Designing a nanobody against a RimJ/RimL family N-acetyltransferase

Target, a RimJ/RimL family protein N-acetyltransferase from Clostridium cadaveris: MELETNRLILRKFRENDINEAAEYLKDIEVMKYIEKPFTNKETKDFIRKYGINNIPLIYALYEKNERKVIGHIIFHSFDSSDTYELGWIIGREYWGKGYCIEISKAVIEYGFNKMNLKKIIAETVKENKNSVALIKKLGLIEEKCVNKDYNDELIVFSIKSPYEN

Starting nanobody, numbered sequentially along the chain: QVQLQESGGGLVQPGGSLRLSCAASGSYFGYLGMGWYRQAPGKQREQVATISRYFKENYADSVKGRFTISRDNAKNTVYLQMNSLKPEDTAVYYCNAGLTGTGSGGADSWGQGTQVTVSS

All structures and binding outcomes here are computed predictions, not laboratory measurements.

1. Problem: Binder Ile51, in CDR2, only grazes target Tyr50. Should Ile51→Leu be considered a predicted gain-of-binding variant? Solution: No, predicted binding is neutral, and the starting design remains the parent sequence. Leucine grazes Tyr50 too, so exchanging similar hydrophobic side chains probably matters little here.

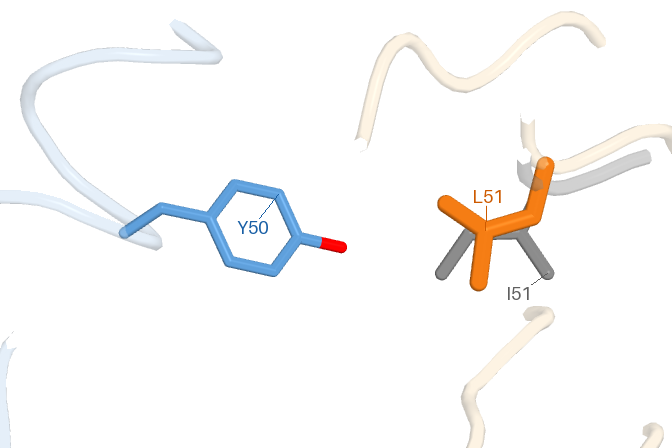
Ile51→Leu beside target Tyr50, with the old side chain gray, the new one orange and the target blue. Each close-up shows one of several predicted models, with close polar atoms joined by dashes; the text counts only contacts that most of the models share.

2. Problem: In CDR1, binder Ser27 brushes target Asp79 and Lys144, Phe29 has no lasting contact, and Tyr31 rests on a hydrophobic patch including target Phe78, Ile121 and Val156. In CDR2, Lys56 lies against target Glu35 and Phe38, hydrogen-bonds to the Lys36 backbone and forms a salt bridge with Glu42. Do Ser27→Asn, Phe29→Trp, Tyr31→Ile and Lys56→Tyr tighten or loosen the modelled complex? Solution: Neither; predicted binding is about the same, and the parent sequence stays. The pose shifts, with Trp29 taking over much of the patch that Ile31 leaves and Tyr56 hydrogen-bonding to target Glu42. These new contacts may offset the lost ones.

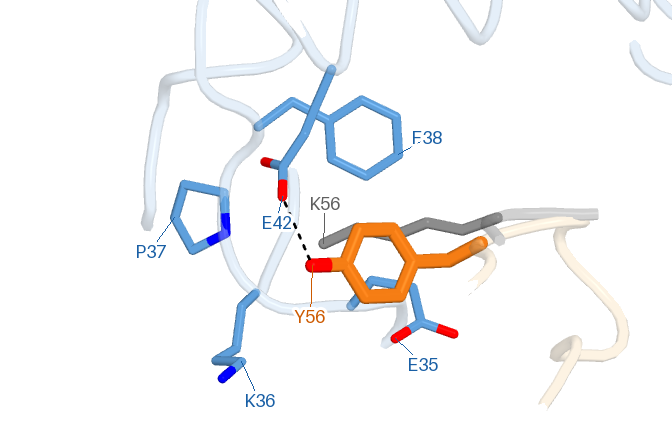
Lys56→Tyr near target Glu35, Lys36, Phe38 and Glu42.

3. Problem: Binder Phe55, in CDR2, nestles against target Tyr50, Leu57 and His76. What's the binding verdict on Phe55→Ile? Solution: Unfavorable: predicted binding is much weaker, and the change is dropped. No reliable pose emerges. Isoleucine is still hydrophobic, but it branches close to the backbone, a shape that may fit this site poorly.

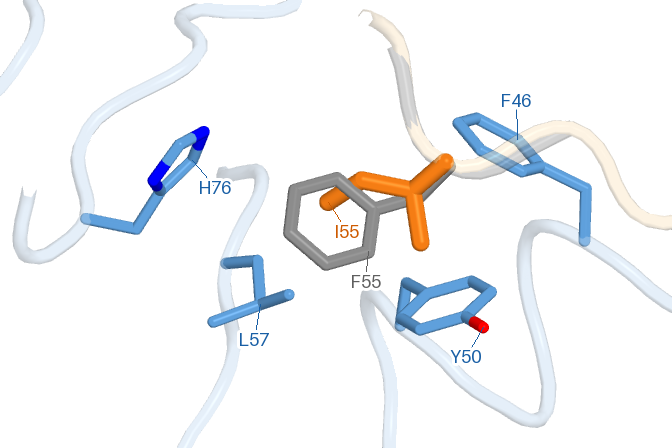
Phe55→Ile laid onto the parent pose, with target Phe46, Tyr50, Leu57 and His76.

4. Problem: Binder Lys56 pairs with target Glu42 and lies against Glu35 and Phe38. With Lys56→Asp, does the binder become less sticky toward the target? Solution: Yes, it is predicted to be far less sticky, so lysine stays. The candidate cannot be placed with confidence. A negative charge beside these target glutamates probably turns attraction into repulsion, which the uncharged tyrosine of candidate 2 would avoid.

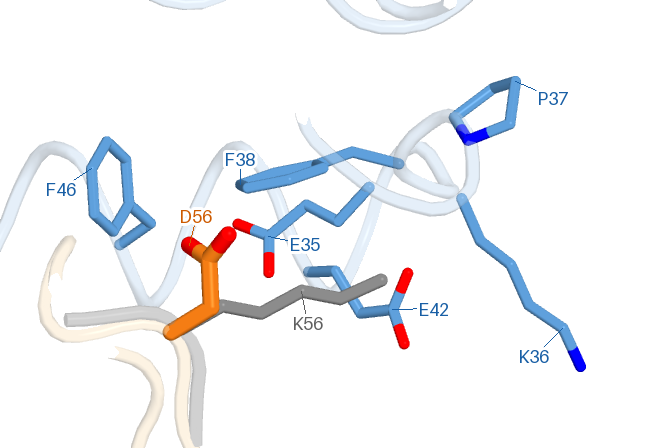
Lys56→Asp laid onto the parent pose, near target Glu35, Phe38 and Glu42.

5. Problem: Binder Tyr28 touches target Lys144 and Val146, Arg53 forms a salt bridge with target Glu123, Phe55 sits against target Tyr50, and CDR3's Leu99 meets target Tyr150 and Asp152. Should Tyr28→Gln, Arg53→Asn, Phe55→Val and Leu99→His together count as a gain of binding? Solution: No, the predicted loss is large, and none is kept. The pose is uncertain. Removing the salt bridge and giving position 55 isoleucine-like branching are both plausible causes.

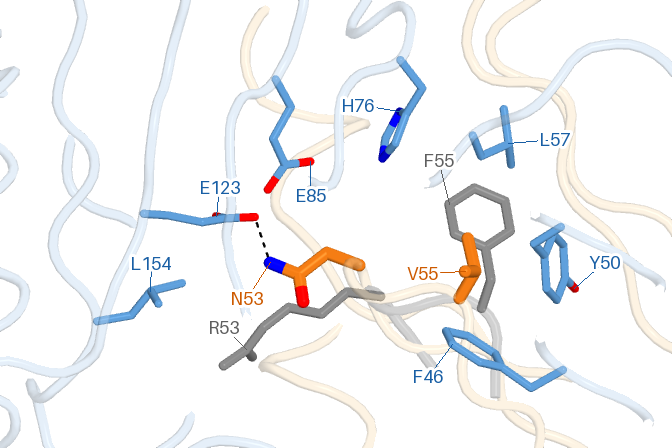
Phe55→Val and Arg53→Asn, with target Tyr50, Leu57, His76, Glu85 and Glu123.

6. Problem: Binder Tyr54 leans on target Ile34 and Glu35, Lys56 pairs with target Glu42, Glu57 bonds with target Lys49 and Tyr50, and Leu99 meets target Tyr150. Do Tyr54→Asn, Lys56→Ile, Glu57→Gln and Leu99→Trp tighten or loosen the complex? Solution: They greatly loosen the modelled complex and are discarded. No dependable pose remains. Losing CDR2's complementary charges may be responsible, though no change is isolated.

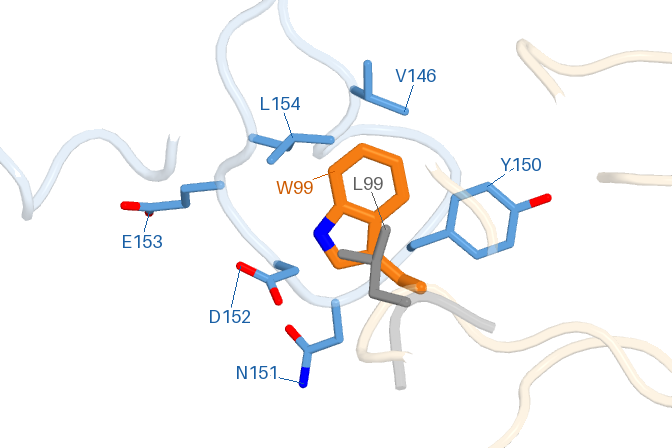
Leu99→Trp laid onto the parent pose, near target Tyr150, Asp152 and Leu154.

7. Problem: Binder Tyr31 covers the patch around target Phe78, while Tyr54, Glu57 and Leu99 meet target Ile34, Lys49 and Tyr150, respectively. What's the verdict on Tyr31→Lys, Tyr54→Phe, Glu57→Asp and Leu99→Ile? Solution: Unfavorable: much weaker predicted binding, so the parent sequence stands. Without a trustworthy pose, the cause is conjecture: lysine may suit the hydrophobic patch poorly, or the shorter aspartate may miss its partners.

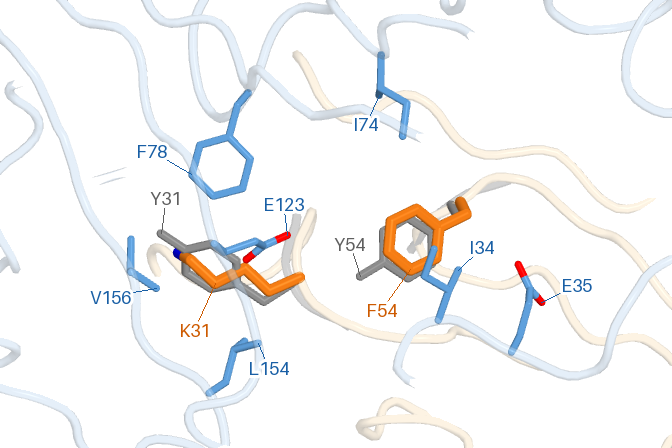
Tyr31→Lys and Tyr54→Phe, with target Ile34, Glu35, Phe78 and Val156.

8. Problem: Binder Tyr28 touches target Lys144 and Val146, Phe29 lacks a steady partner, Ile51 grazes target Tyr50, and Glu57 pairs with target Lys49. With Tyr28→Arg, Phe29→Met, Ile51→Pro and Glu57→Ser, is the binder less sticky? Solution: Yes, far less in the prediction, and the candidate is set aside. Its placement is unresolved. Serine cannot keep the salt bridge, and proline may distort the start of CDR2.

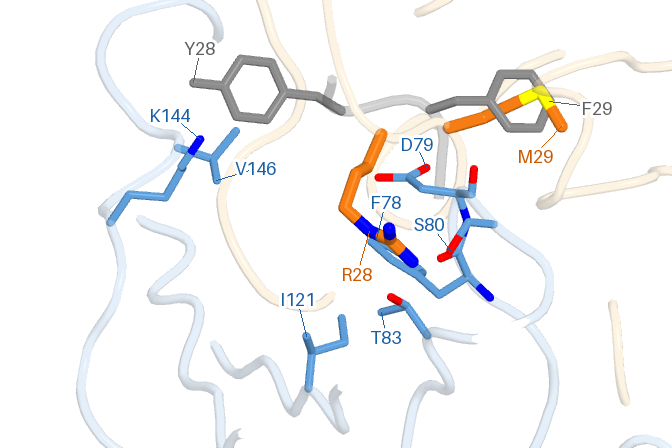
Tyr28→Arg and Phe29→Met laid onto the parent pose, near target Phe78, Asp79, Lys144 and Val146.

9. Problem: Binder Phe29, in CDR1, makes no lasting target contact. Should Phe29→Ala be considered a gain-of-binding variant? Solution: Yes, it gains predicted binding and becomes the parent sequence. Alanine has no steady partner either, and binder Tyr31 loses touch with target Val146, so the contacts do not explain the gain. Removing an unused bulky ring may let the loop settle more easily.

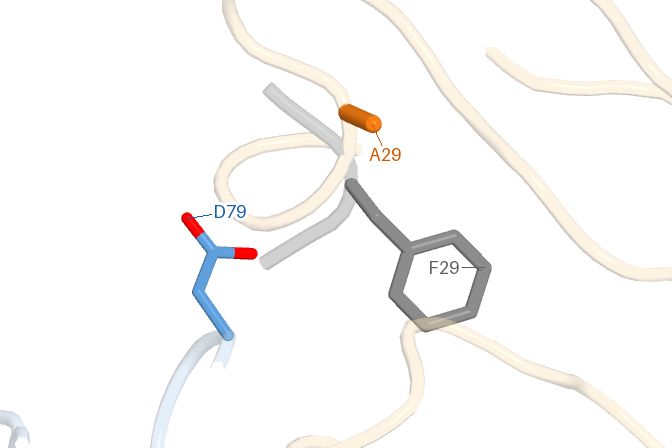
Phe29→Ala, with target Asp79.

10. Problem: In the new parent sequence, Tyr54 leans on target Ile34 and Glu35 and hydrogen-bonds to Glu123. Does Tyr54→Phe tighten or loosen the modelled complex? Solution: Neither; predicted binding is essentially unchanged, and tyrosine stays. Phenylalanine loses the hydrogen bond but keeps the packing, suggesting that the ring matters more than the hydroxyl.

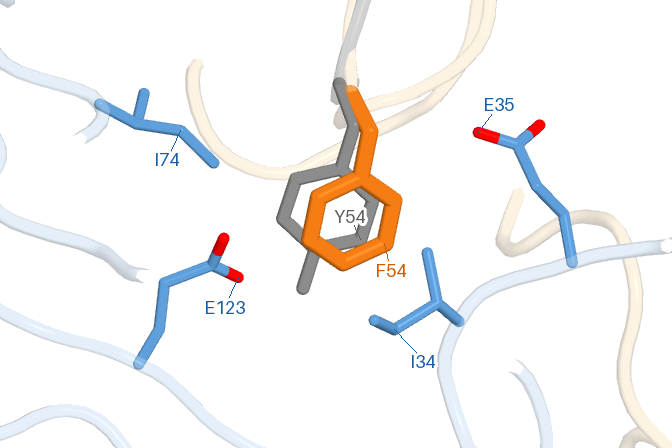
Tyr54→Phe among target Ile34, Glu35, Ile74 and Glu123.

11. Problem: Binder Ser27, Tyr59 and Ala97 have no stable target contacts, while CDR3's Ala107 touches target Tyr150. What's the verdict on Ser27→Tyr, Tyr59→Glu, Ala97→Met and Ala107→Tyr? Solution: Unfavorable: weaker predicted binding, and nothing carries forward. Tyr27 reaches target Val146 and Asn147, and Tyr107 lies against target Asp149 and Tyr150. However, binder Tyr28 leaves target Val146, and binder Ile69 loses a backbone hydrogen bond to target Lys49. Such rearrangements may cost more than the added packing provides.

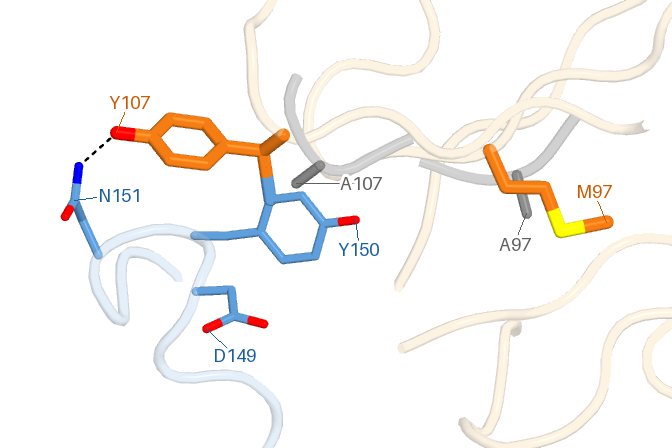
Ala107→Tyr and Ala97→Met, with target Asp149, Tyr150 and Asn151.

12. Problem: Binder Gly30 skims target Phe78 and Asp79, and Ser52 hydrogen-bonds to target Glu35. With Gly30→Ser and Ser52→His, does the binder become less sticky? Solution: Yes, it is predicted to be less sticky, and both are dropped. Ser30 hydrogen-bonds to target Asp79, His52 trades the Glu35 bond for one to the target Ile34 backbone, and binder Leu32 loses target Tyr150. Glycine's flexibility or serine's small polar side chain may be worth more than the new contacts.

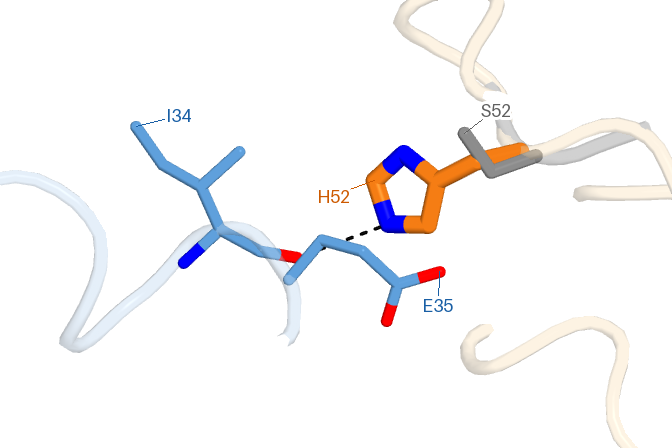
Ser52→His beside target Ile34 and Glu35.

13. Problem: Binder Tyr28 now engages target Val146, Asn147 and Tyr150, Gly30 skims target Phe78, Ile51 grazes target Tyr50, and Glu57 bonds with target Lys49 and Tyr50. Do Tyr28→Trp, Gly30→Ile, Ile51→Pro and Glu57→Trp make a gain-of-binding variant? Solution: No, predicted binding falls sharply, and the parent sequence holds. No convincing pose is found. Added bulk, the proline and the missing salt bridge could each contribute.

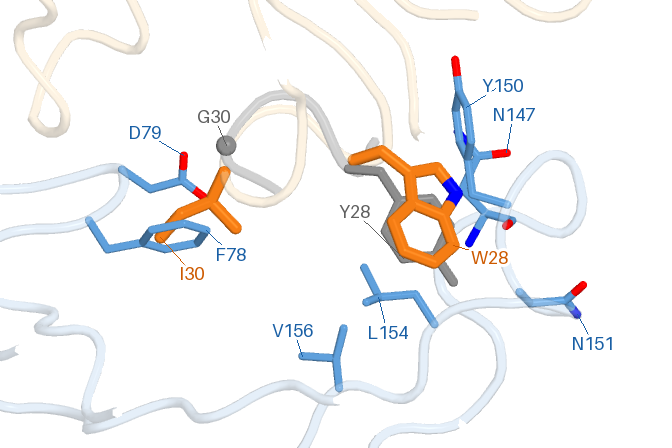
Tyr28→Trp and Gly30→Ile laid onto the parent pose, near target Phe78, Asp79, Asn147 and Tyr150.

14. Problem: Binder Tyr54 contacts target Ile34, Glu35 and Glu123, and Glu57 holds target Lys49 and Tyr50. Do Tyr54→Gly and Glu57→Asp tighten or loosen the complex? Solution: They loosen the modelled complex severely, and neither is retained. The binder's position is uncertain. Glycine removes the ring and aspartate shortens the acid's reach, and either could undermine CDR2's fit.

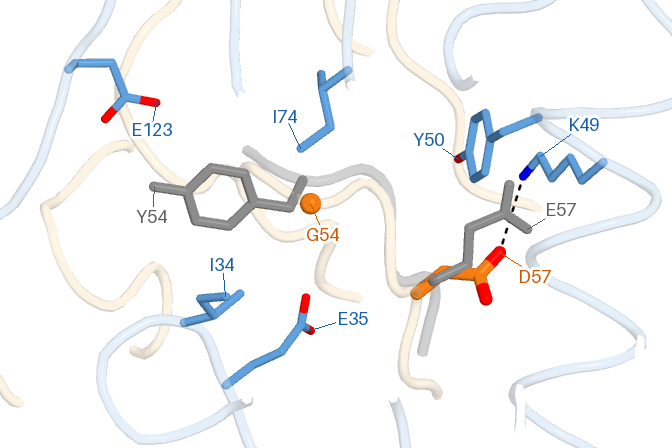
Tyr54→Gly and Glu57→Asp, with target Ile34, Glu35, Lys49 and Tyr50.

15. Problem: Binder Tyr28 hydrogen-bonds to the backbone of target Val146 and Asn147 and touches Tyr150, while Tyr54 contacts target Ile34, Glu35 and Glu123. What's the verdict on Tyr28→Leu with Tyr54→Phe? Solution: Favorable: stronger predicted binding, giving a new parent sequence. The pose shifts. Binder Ser27 and the Leu28 backbone hydrogen-bond to target Asp79, and Ala29 replaces Tyr31 against target Phe78 and Val156. Phe54 gives up the Glu123 bond and reaches target Ile74. Since Tyr54→Phe alone is neutral, the gain probably depends on Leu28 letting CDR1 reposition, perhaps with help from Phe54.

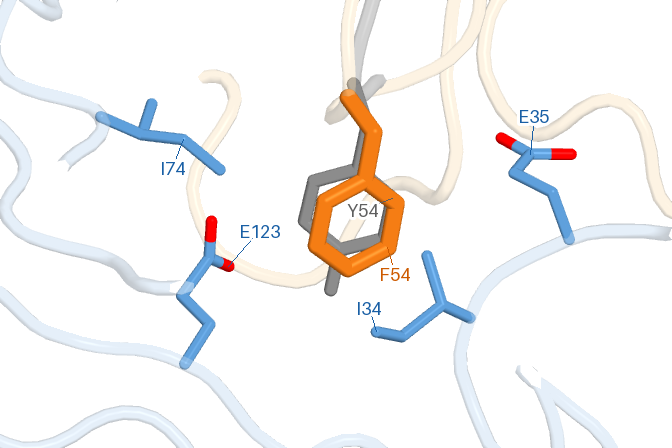
Tyr54→Phe, with target Ile34, Glu35, Ile74 and Glu123.

16. Problem: Binder Phe55 rests against target Tyr50, Leu57 and His76. In CDR3, Leu99 and Gly101 have no steady partners, and Ala107 brushes target Asp149 and Tyr150. With Phe55→Leu, Leu99→Arg, Gly101→Val and Ala107→Asn, does the binder become less sticky? Solution: No, it is predicted to be stickier, and all four carry forward. Leu55 keeps target Tyr50 and Leu57, perhaps because it branches farther out than isoleucine or valine. Asn107 settles against target Tyr150, Arg99 grazes target Asn147 and Asp152, and Val101 skims target Glu153. Arginine may complement this acidic loop, but no single change can be credited.

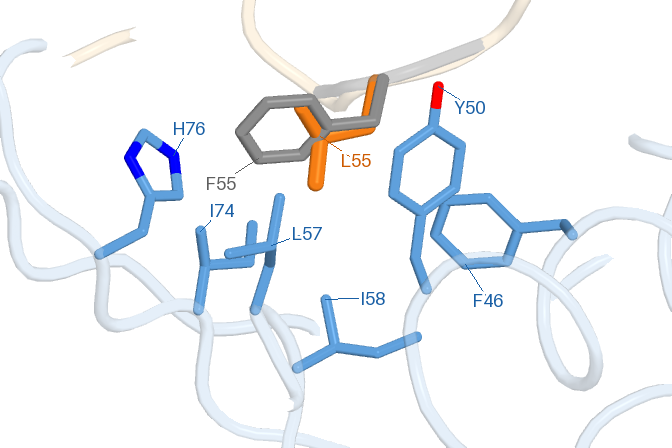
Phe55→Leu among target Phe46, Tyr50, Leu57 and His76.

The best design combines Tyr28→Leu, Phe29→Ala, Tyr54→Phe, Phe55→Leu, Leu99→Arg, Gly101→Val and Ala107→Asn. Its interface is confidently modelled, and it is predicted to bind far better than the start.

Final sequence: QVQLQESGGGLVQPGGSLRLSCAASGSLAGYLGMGWYRQAPGKQREQVATISRFLKENYADSVKGRFTISRDNAKNTVYLQMNSLKPEDTAVYYCNAGRTVTGSGGNDSWGQGTQVTVSS

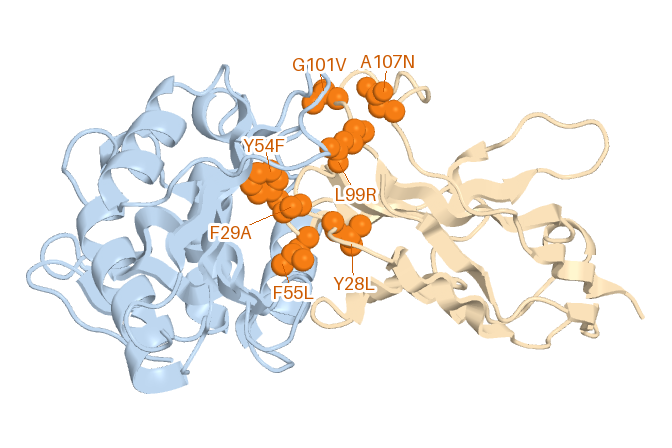
The final complex, with the target pale blue, the binder pale orange and side chains that differ from the start as orange spheres.

The predictions favor a CDR2 that matches the target's charges: Arg53 for target Glu85 and Glu123, Lys56 for target Glu42, and Glu57 for target Lys49, with Ser52 hydrogen-bonding to target Glu35. Among these, they favor an aromatic ring at 54 against target Ile34 and Ile74, and leucine or phenylalanine at 55 against target Tyr50 and Leu57.

In CDR1, they favor the compact run of Ser27, Leu28, Ala29 and Gly30, which meets target Phe78, Asp79, Glu123 and Val156. Framework Asn73, Ala74 and Asn76 add hydrogen bonds around target Asp79, while CDR3 contributes lightly, mainly through Asn107 on target Tyr150.

The clearest things to avoid are aspartate at binder position 56 and isoleucine at 55. Combined changes argue less directly against replacing Glu57, removing the ring at 54, placing proline at 51 or enlarging Gly30. Extra contacts alone do not ensure better predicted binding.